Interviewer: We start with a 70-residue minibinder against a DUF4359 domain-containing protein from Chamaesiphon.

The target sequence is: MARWQIALLGIFALCGLALTNPDRAAYETYAVEQIGNLARDQCDRDPGGLGVLVQGPCRVAVAAYLPQLRPLLSATTSRQNLFLFSIYRSDISVPSVNFNTRIESIGIFNRFFTYKAP

The starting binder is: DPELRELLREFLEDVDRILEEFEEEGPSPEAAIRLMLKIAEFFKRVADDEGLPAVAAIYQQFIDLLRANA

Predicted starting complex, target first:
């Protein structure tokens, strides 16, 4: 390819990446699933031998709160938009069940890649 | 074109180092920004060398955005 064609090909690649930079709504769908998985993993940890007895009630509590996660995510998520990709940061706190988590993800290629989770 | 070949070789070596970092430590926003900077700087250099100031300005605007967020 001629060198000027290479420079212009880069512009097409930038446009393609910008069009695949996922928006906040897509992130919220992804994050609800990720937080649900983290919360269930917390239920499954056994710190003292009673873990089996509390896993069921804990998972029921998670299931009861999951439908409310999306409005909470909307209130607690920040988007750092870098034109071609975005960084999403969410702080979720549910005091009634003593659940706190911070999730940071890169949104690129219509996908999300979580790089910081508890 | 020996000048382009050398520029491309330096670029690929820099990208390879960043990808090794991804492998060892996992993806991070800092490494992602560094990778995007290397890519944008490479294409800007090619646009500058070809005398395409409008194209180079687009890449420079993106470089400025990335540096402000690094």
């Amino acid at each position: 390819m001629a060198r000027w064609q290479i420079a212009l090909l880069g512009i097409f690649a930038l446009c393609g990446l910008a069009l695949t930079n996922p928006d906040r709504a897509a992130y919220e769908t992804y994050a609800v699933e990720q937080i649900g998985n983290l919360a269930r993993d917390q239920c499954d940890r056994d710190p003292g031998g009673l873990g089996v007895l509390v896993q069921g009630p804990c998972r029921v509590a998670v299931a009861a709160y999951l439908p409310q996660l999306r409005p909470l995510l909307s209130a607690t998520t920040s988007r750092q938009n870098l034109f071609l990709f975005s960084i999403y940061r969410s702080d979720i706190s549910v005091p009634s069940v003593n659940f706190n988590t911070r999730i940071e993800s890169i949104g690129i290629f219509n996908r999300f890649f979580t790089y910081k989770a508890p | 074109d020996p000048e382009l070949r050398e520029l491309l070789r330096e670029f690929l070596e820099d990208v390879d180092r960043i990808l090794e970092e991804f492998e060892e430590e996992g993806p991070s926003p800092e490494a992602a920004i560094r990778l995007m900077l290397k890519i944008a700087e490479f294409f800007k250099r090619v646009a500058d060398d070809e005398g395409l100031p409008a194209v180079a300005a687009i890449y420079q605007q993106f470089i400025d955005l990335l540096r402000a967020n690094a």

How does it sit?

Designer: All the structures and binding outcomes here are computed predictions, with nothing measured in an assay. The binder mainly uses its second and third helices. Its F43, V55, I58 and Y59 cover a greasy target helix, along the stretch from I6 to L14, while its D1 and E50 form salt bridges with target R3. Further along, binder I33, M36, F62, L65 and L66 meet a hydrophobic target loop, L82 to F85, and binder P29 rests on the target's strands.

Interviewer: What happens with V46->T and D49->Y, both in helix 2?

Designer: Predicted affinity is lower than for the starting design. Binder V46 lies against target R3, and D49 only grazes it. Making one position more polar and removing a negative charge near the arginine could each cost something, but the variant has no reliable placement, and the two effects cannot be separated.

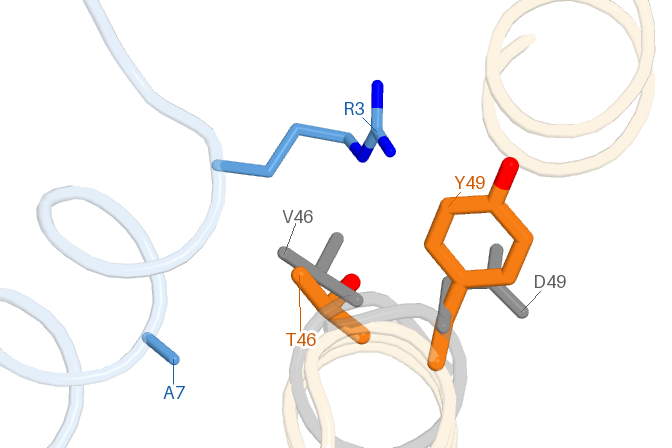
V46->T and D49->Y near target R3 and A7, with old side chains in gray, new ones in orange and target residues in blue. Dashes in these pictures mark polar contacts in a single prediction; the text follows the consensus of the predictions, so the two can differ.

Interviewer: And L52->E, in the loop after helix 2?

Designer: The calculation disfavors it. Binder L52 rests against target W4. Where the glutamate would sit is uncertain, but a charged carboxylate is probably a poorer partner than leucine for that broad aromatic ring.

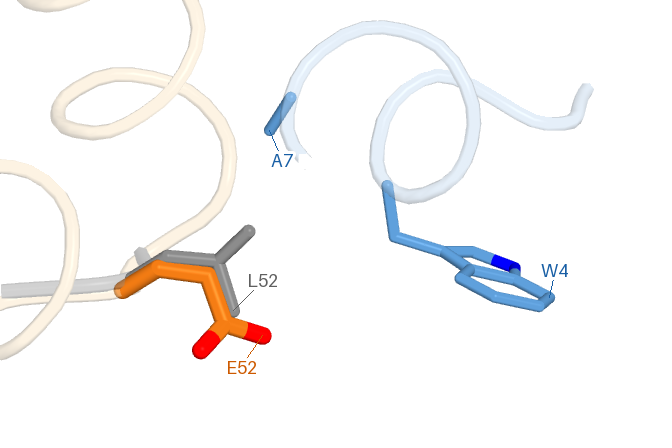
L52->E beside target W4 and A7.

Interviewer: How about V46->K together with I58->L in helix 3?

Designer: That design is predicted to bind worse. Originally, binder V46 contacts target R3 and binder I58 contacts target I11; the new contacts cannot be trusted. Lysine might repel the arginine, and leucine's different branching might fit the target helix less well. Either could be responsible.

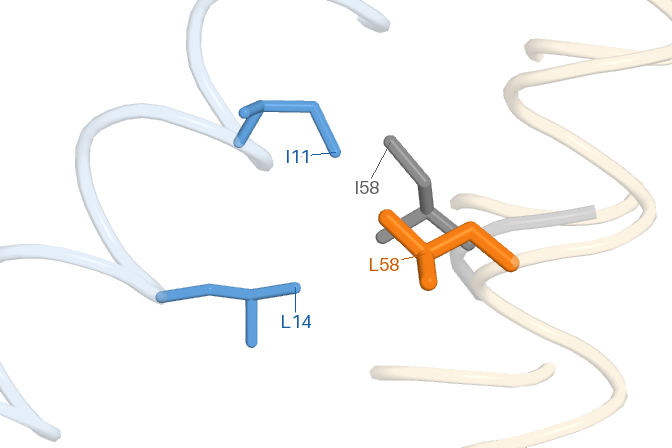
I58->L, laid onto the earlier design's pose, with target I11 and L14.

Interviewer: What does E50->H do in helix 2?

Designer: Predicted binding is reduced. Binder E50 lies against target R3 and W4 and pairs its charge with the arginine. Histidine is mostly neutral, so losing that salt bridge is a plausible cause, though the variant's position is unresolved.

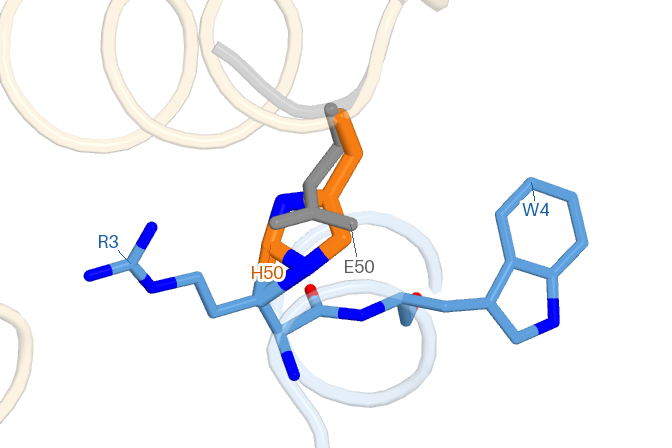
E50->H with target R3 and W4.

Interviewer: And N69->S, at the end of helix 3?

Designer: Predicted affinity falls. Binder N69 hydrogen-bonds to target Q80 and touches L82. Serine is also polar but may be too short to reach both. There is no dependable structure to check that against.

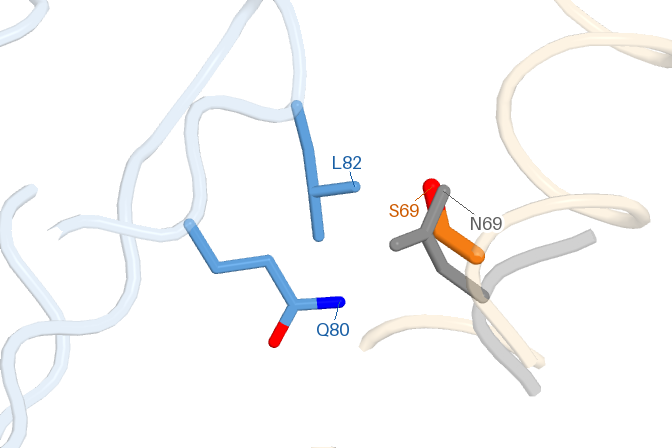
N69->S near target Q80 and L82.

Interviewer: What about P29->W, where helix 2 begins?

Designer: It is disfavored, so the starting design remains the current lead. Binder P29 nestles against target I87 and Y115. The variant cannot be placed with confidence, but tryptophan may be too bulky here, and proline is naturally suited to the first turn of a helix.

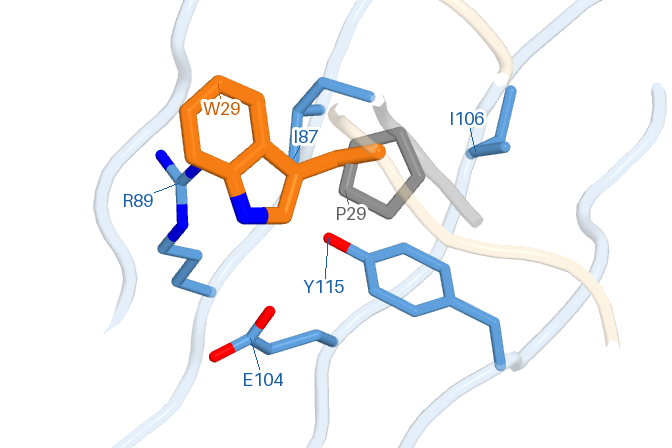
P29->W among target I87, R89, E104, I106 and Y115.

Interviewer: How does L4->F fare together with P27->I?

Designer: Predicted affinity rises, and this becomes the current lead, with both changes carried forward. In helix 1, binder F4 meets target R3 and I6, as leucine did. In the loop before helix 2, I27 skims target I106 and Y115, where proline skimmed only Y115. Binder F62 also gains contact with target F83. The added hydrophobic surface may help, but neither change can take the credit alone.

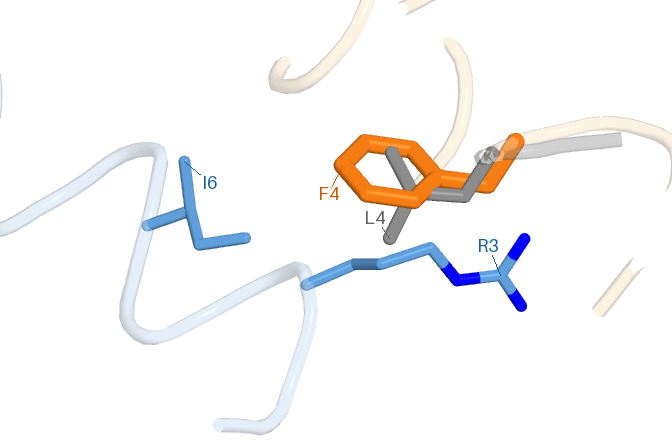
L4->F beside target R3 and I6.

Interviewer: On that background, what does N69->Y do?

Designer: Predicted affinity is far lower, and no trustworthy arrangement emerges. The large ring probably cannot reproduce the asparagine's hydrogen bond to target Q80 while fitting beside L82. With serine also disfavored, the position seems to suit the amide's particular length and shape.

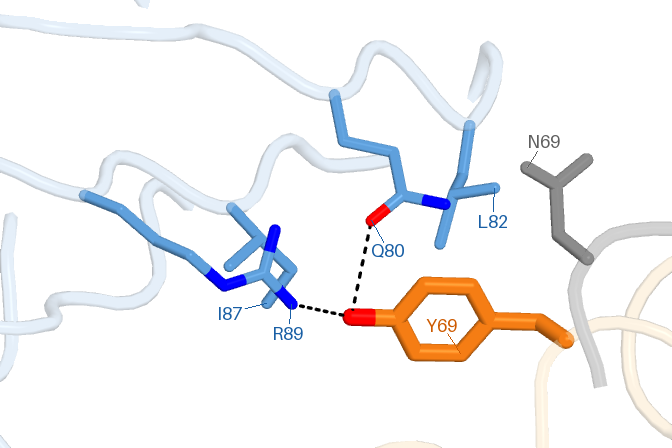
N69->Y with target Q80, L82, I87 and R89.

Interviewer: And F62->W, in helix 3?

Designer: Predicted binding is about unchanged, so F62 stays. Phenylalanine contacts target L14, F83 and L84, while tryptophan trades L84 for I11. Elsewhere, binder A32 gains target F85 and binder F4 loses target I6. The bigger ring seems to redistribute the packing without a net benefit.

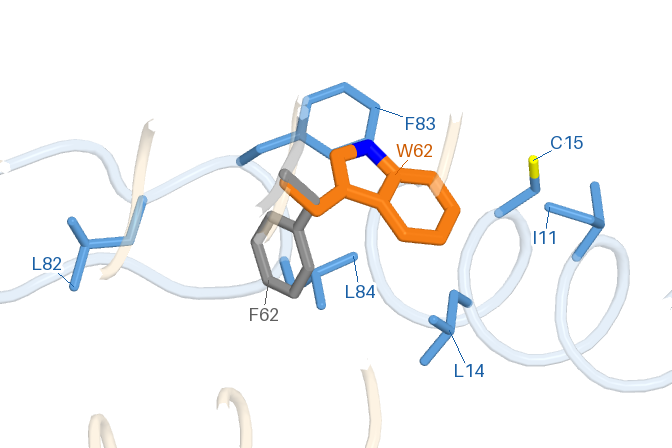
F62->W among target I11, L14, C15, L82, F83 and L84.

Interviewer: One helical turn along, what about L66->Y?

Designer: That design is predicted to bind far better and becomes the current lead. In the previous lead, binder L66 only brushes target L82 and F85. Tyrosine lies against L82, L84 and F85, and hydrogen-bonds to the backbone of L82. That likely suits a loop offering both greasy side chains for the ring and an available backbone group for the hydroxyl. Contacts also grow at the strands, where binder I27 meets target I106 and F113, and binder P29 reaches I106.

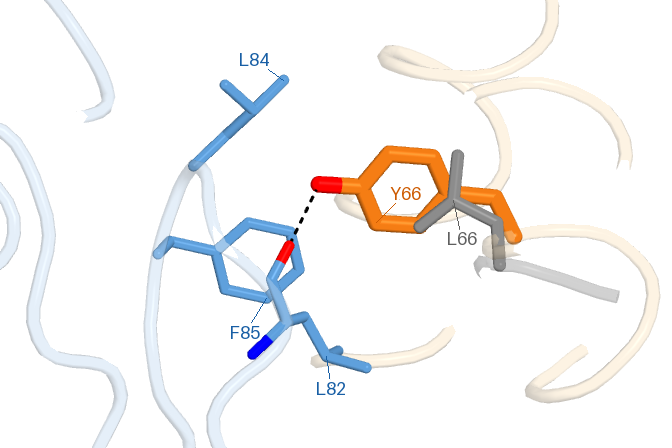
L66->Y with target L82, L84 and F85.

Interviewer: What comes of F4->E plus P29->V?

Designer: Predicted binding is sharply reduced. Binder E4 keeps the contact F4 has with target R3 and adds a salt bridge, but binder D1 loses its own, so one charge pair merely replaces another. V29 retains target I87 and Y115 but lacks proline's contact with I106. Either change could account for the drop.

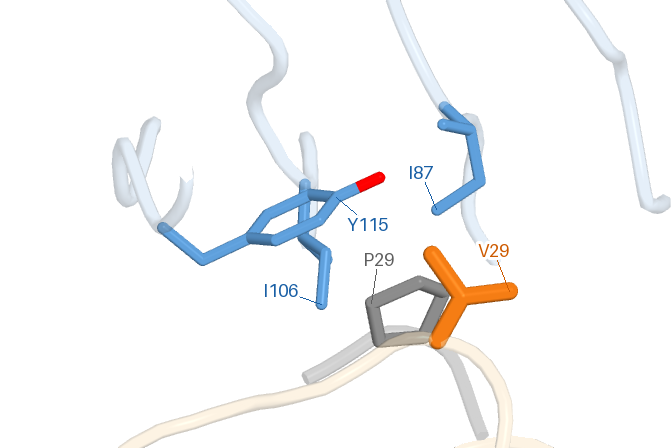
P29->V near target I87, I106 and Y115.

Interviewer: And A32->M, in helix 2?

Designer: The calculation favors it, and M32 joins the current lead. Alanine touches only target F85, while methionine also reaches I108. Its long, flexible, nonpolar chain plausibly fills space between the target's loop and strand, outweighing the loss of binder I27's contact with target I106.

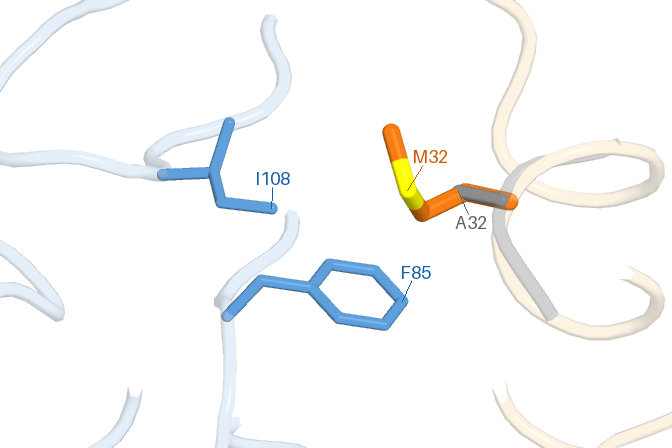
A32->M beside target F85 and I108.

Interviewer: What about S28->T, just before helix 2?

Designer: Predicted affinity holds about level, and serine stays. Binder S28 has a glancing contact with target I106, and threonine adds an equally faint one with Y115. The position seems too peripheral for an extra methyl group to matter.

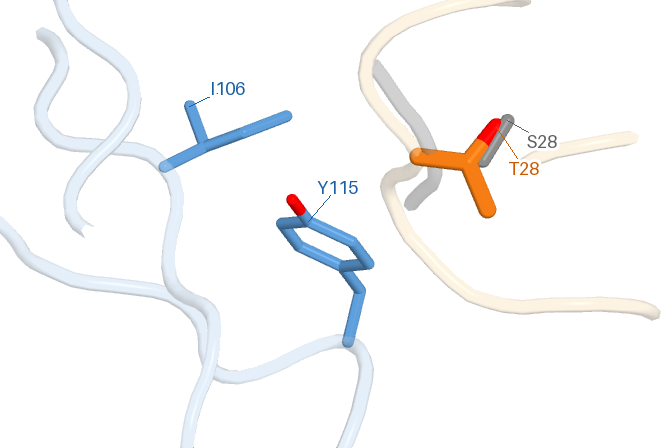
S28->T near target I106 and Y115.

Interviewer: How does E50->D compare?

Designer: It leaves predicted binding essentially unchanged, so the current lead keeps E50. Aspartate preserves the packing against target R3 and W4 and the salt bridge to R3. It adds a hydrogen bond to the backbone of W4, without evident gain. Set beside histidine, this suggests that charge matters more here than length.

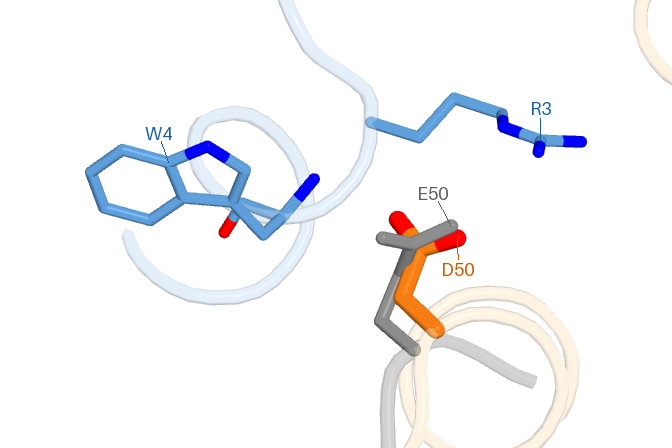
E50->D with target R3 and W4.

Interviewer: And P29->I on its own?

Designer: Predicted affinity falls steeply. Like valine, isoleucine keeps target I87 and Y115 but misses I106, and binder I33 also loses target L82. Proline's compact ring may set the start of helix 2 against the strands in a way that branched or bulky side chains cannot.

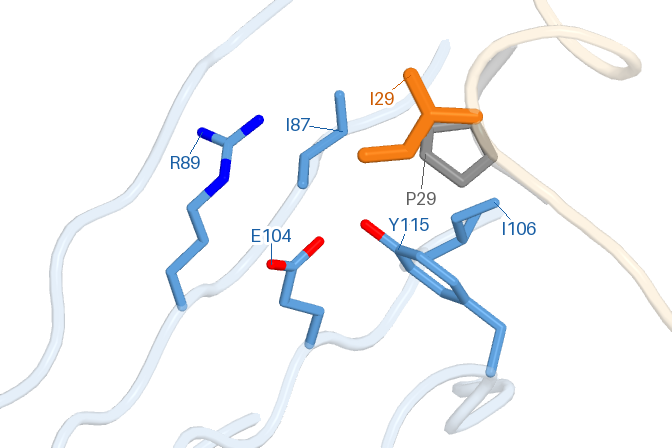
P29->I among target I87, R89, E104, I106 and Y115.

Interviewer: What happens with M32->Y and I58->V?

Designer: The pair is strongly disfavored. Binder Y32 keeps target F85 but swaps I108 for I106, which binder P29 no longer contacts. V58 still touches target I11, with a smaller side chain. The rigid ring may crowd the proline, or valine may cover the target helix less fully; this design cannot tell us which.

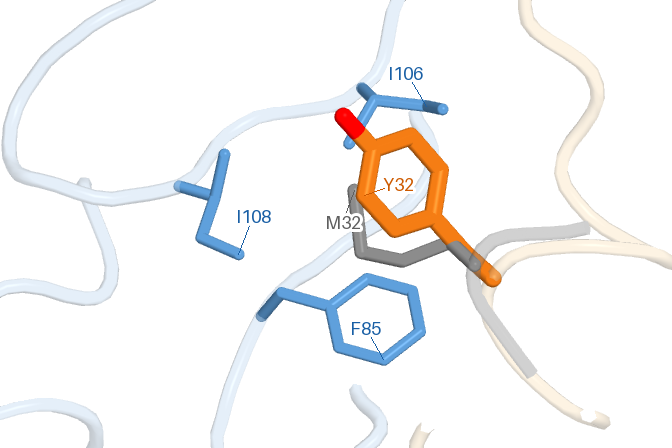
M32->Y with target F85, I106 and I108.

Interviewer: And F4->N combined with E50->Y?

Designer: That design is predicted to bind much worse. Binder F4 covers target R3 and I6, whereas asparagine hardly reaches R3. Y50 touches and hydrogen-bonds to R3 but gives up the salt bridge and target W4, and binder V46 loses R3 too. The grip on this end of the target helix appears to loosen, with the blame impossible to divide.

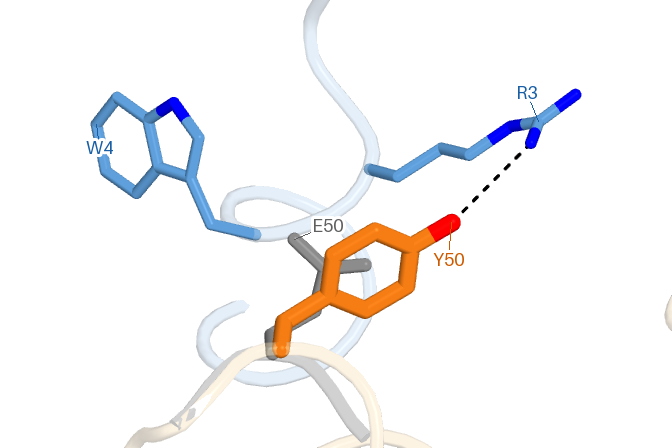
E50->Y beside target R3 and W4.

Interviewer: Which design comes out best overall?

Designer: The one carrying L4->F, P27->I, A32->M and L66->Y. Its predicted affinity is far higher than the starting design's, and its interface is modelled with confidence.

Its sequence is: DPEFRELLREFLEDVDRILEEFEEEGISPEAMIRLMLKIAEFFKRVADDEGLPAVAAIYQQFIDLYRANA

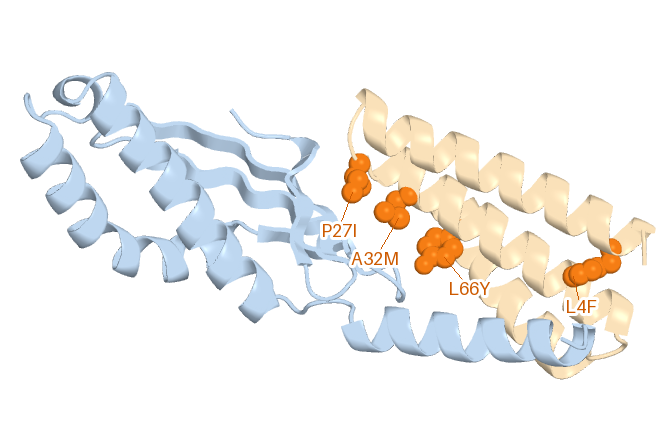
The whole final complex, with the target in pale blue, the binder in pale orange and side chains that differ from the start as orange spheres.

Interviewer: So what does this target want from a binder?

Designer: The predictions favor a broad hydrophobic face with polar anchors at its edges. The clearest gains come from tyrosine at binder position 66, which both packs against the target loop and bonds to its backbone, and methionine at 32, which spans target F85 and I108. Binder F4 and I27 are favored as a pair, and either phenylalanine or tryptophan serves at 62. Binder F43, V55 and Y59 cover the target helix, though no design here varies them.

The predictions also favor keeping proline at 29, leucine at 52 against target W4, an acid at 50 for target R3, and asparagine at 69 for target Q80. They argue against branched or bulky residues at 29, a negative charge at 52, losing the charge at 50, and a shorter or much larger side chain at 69.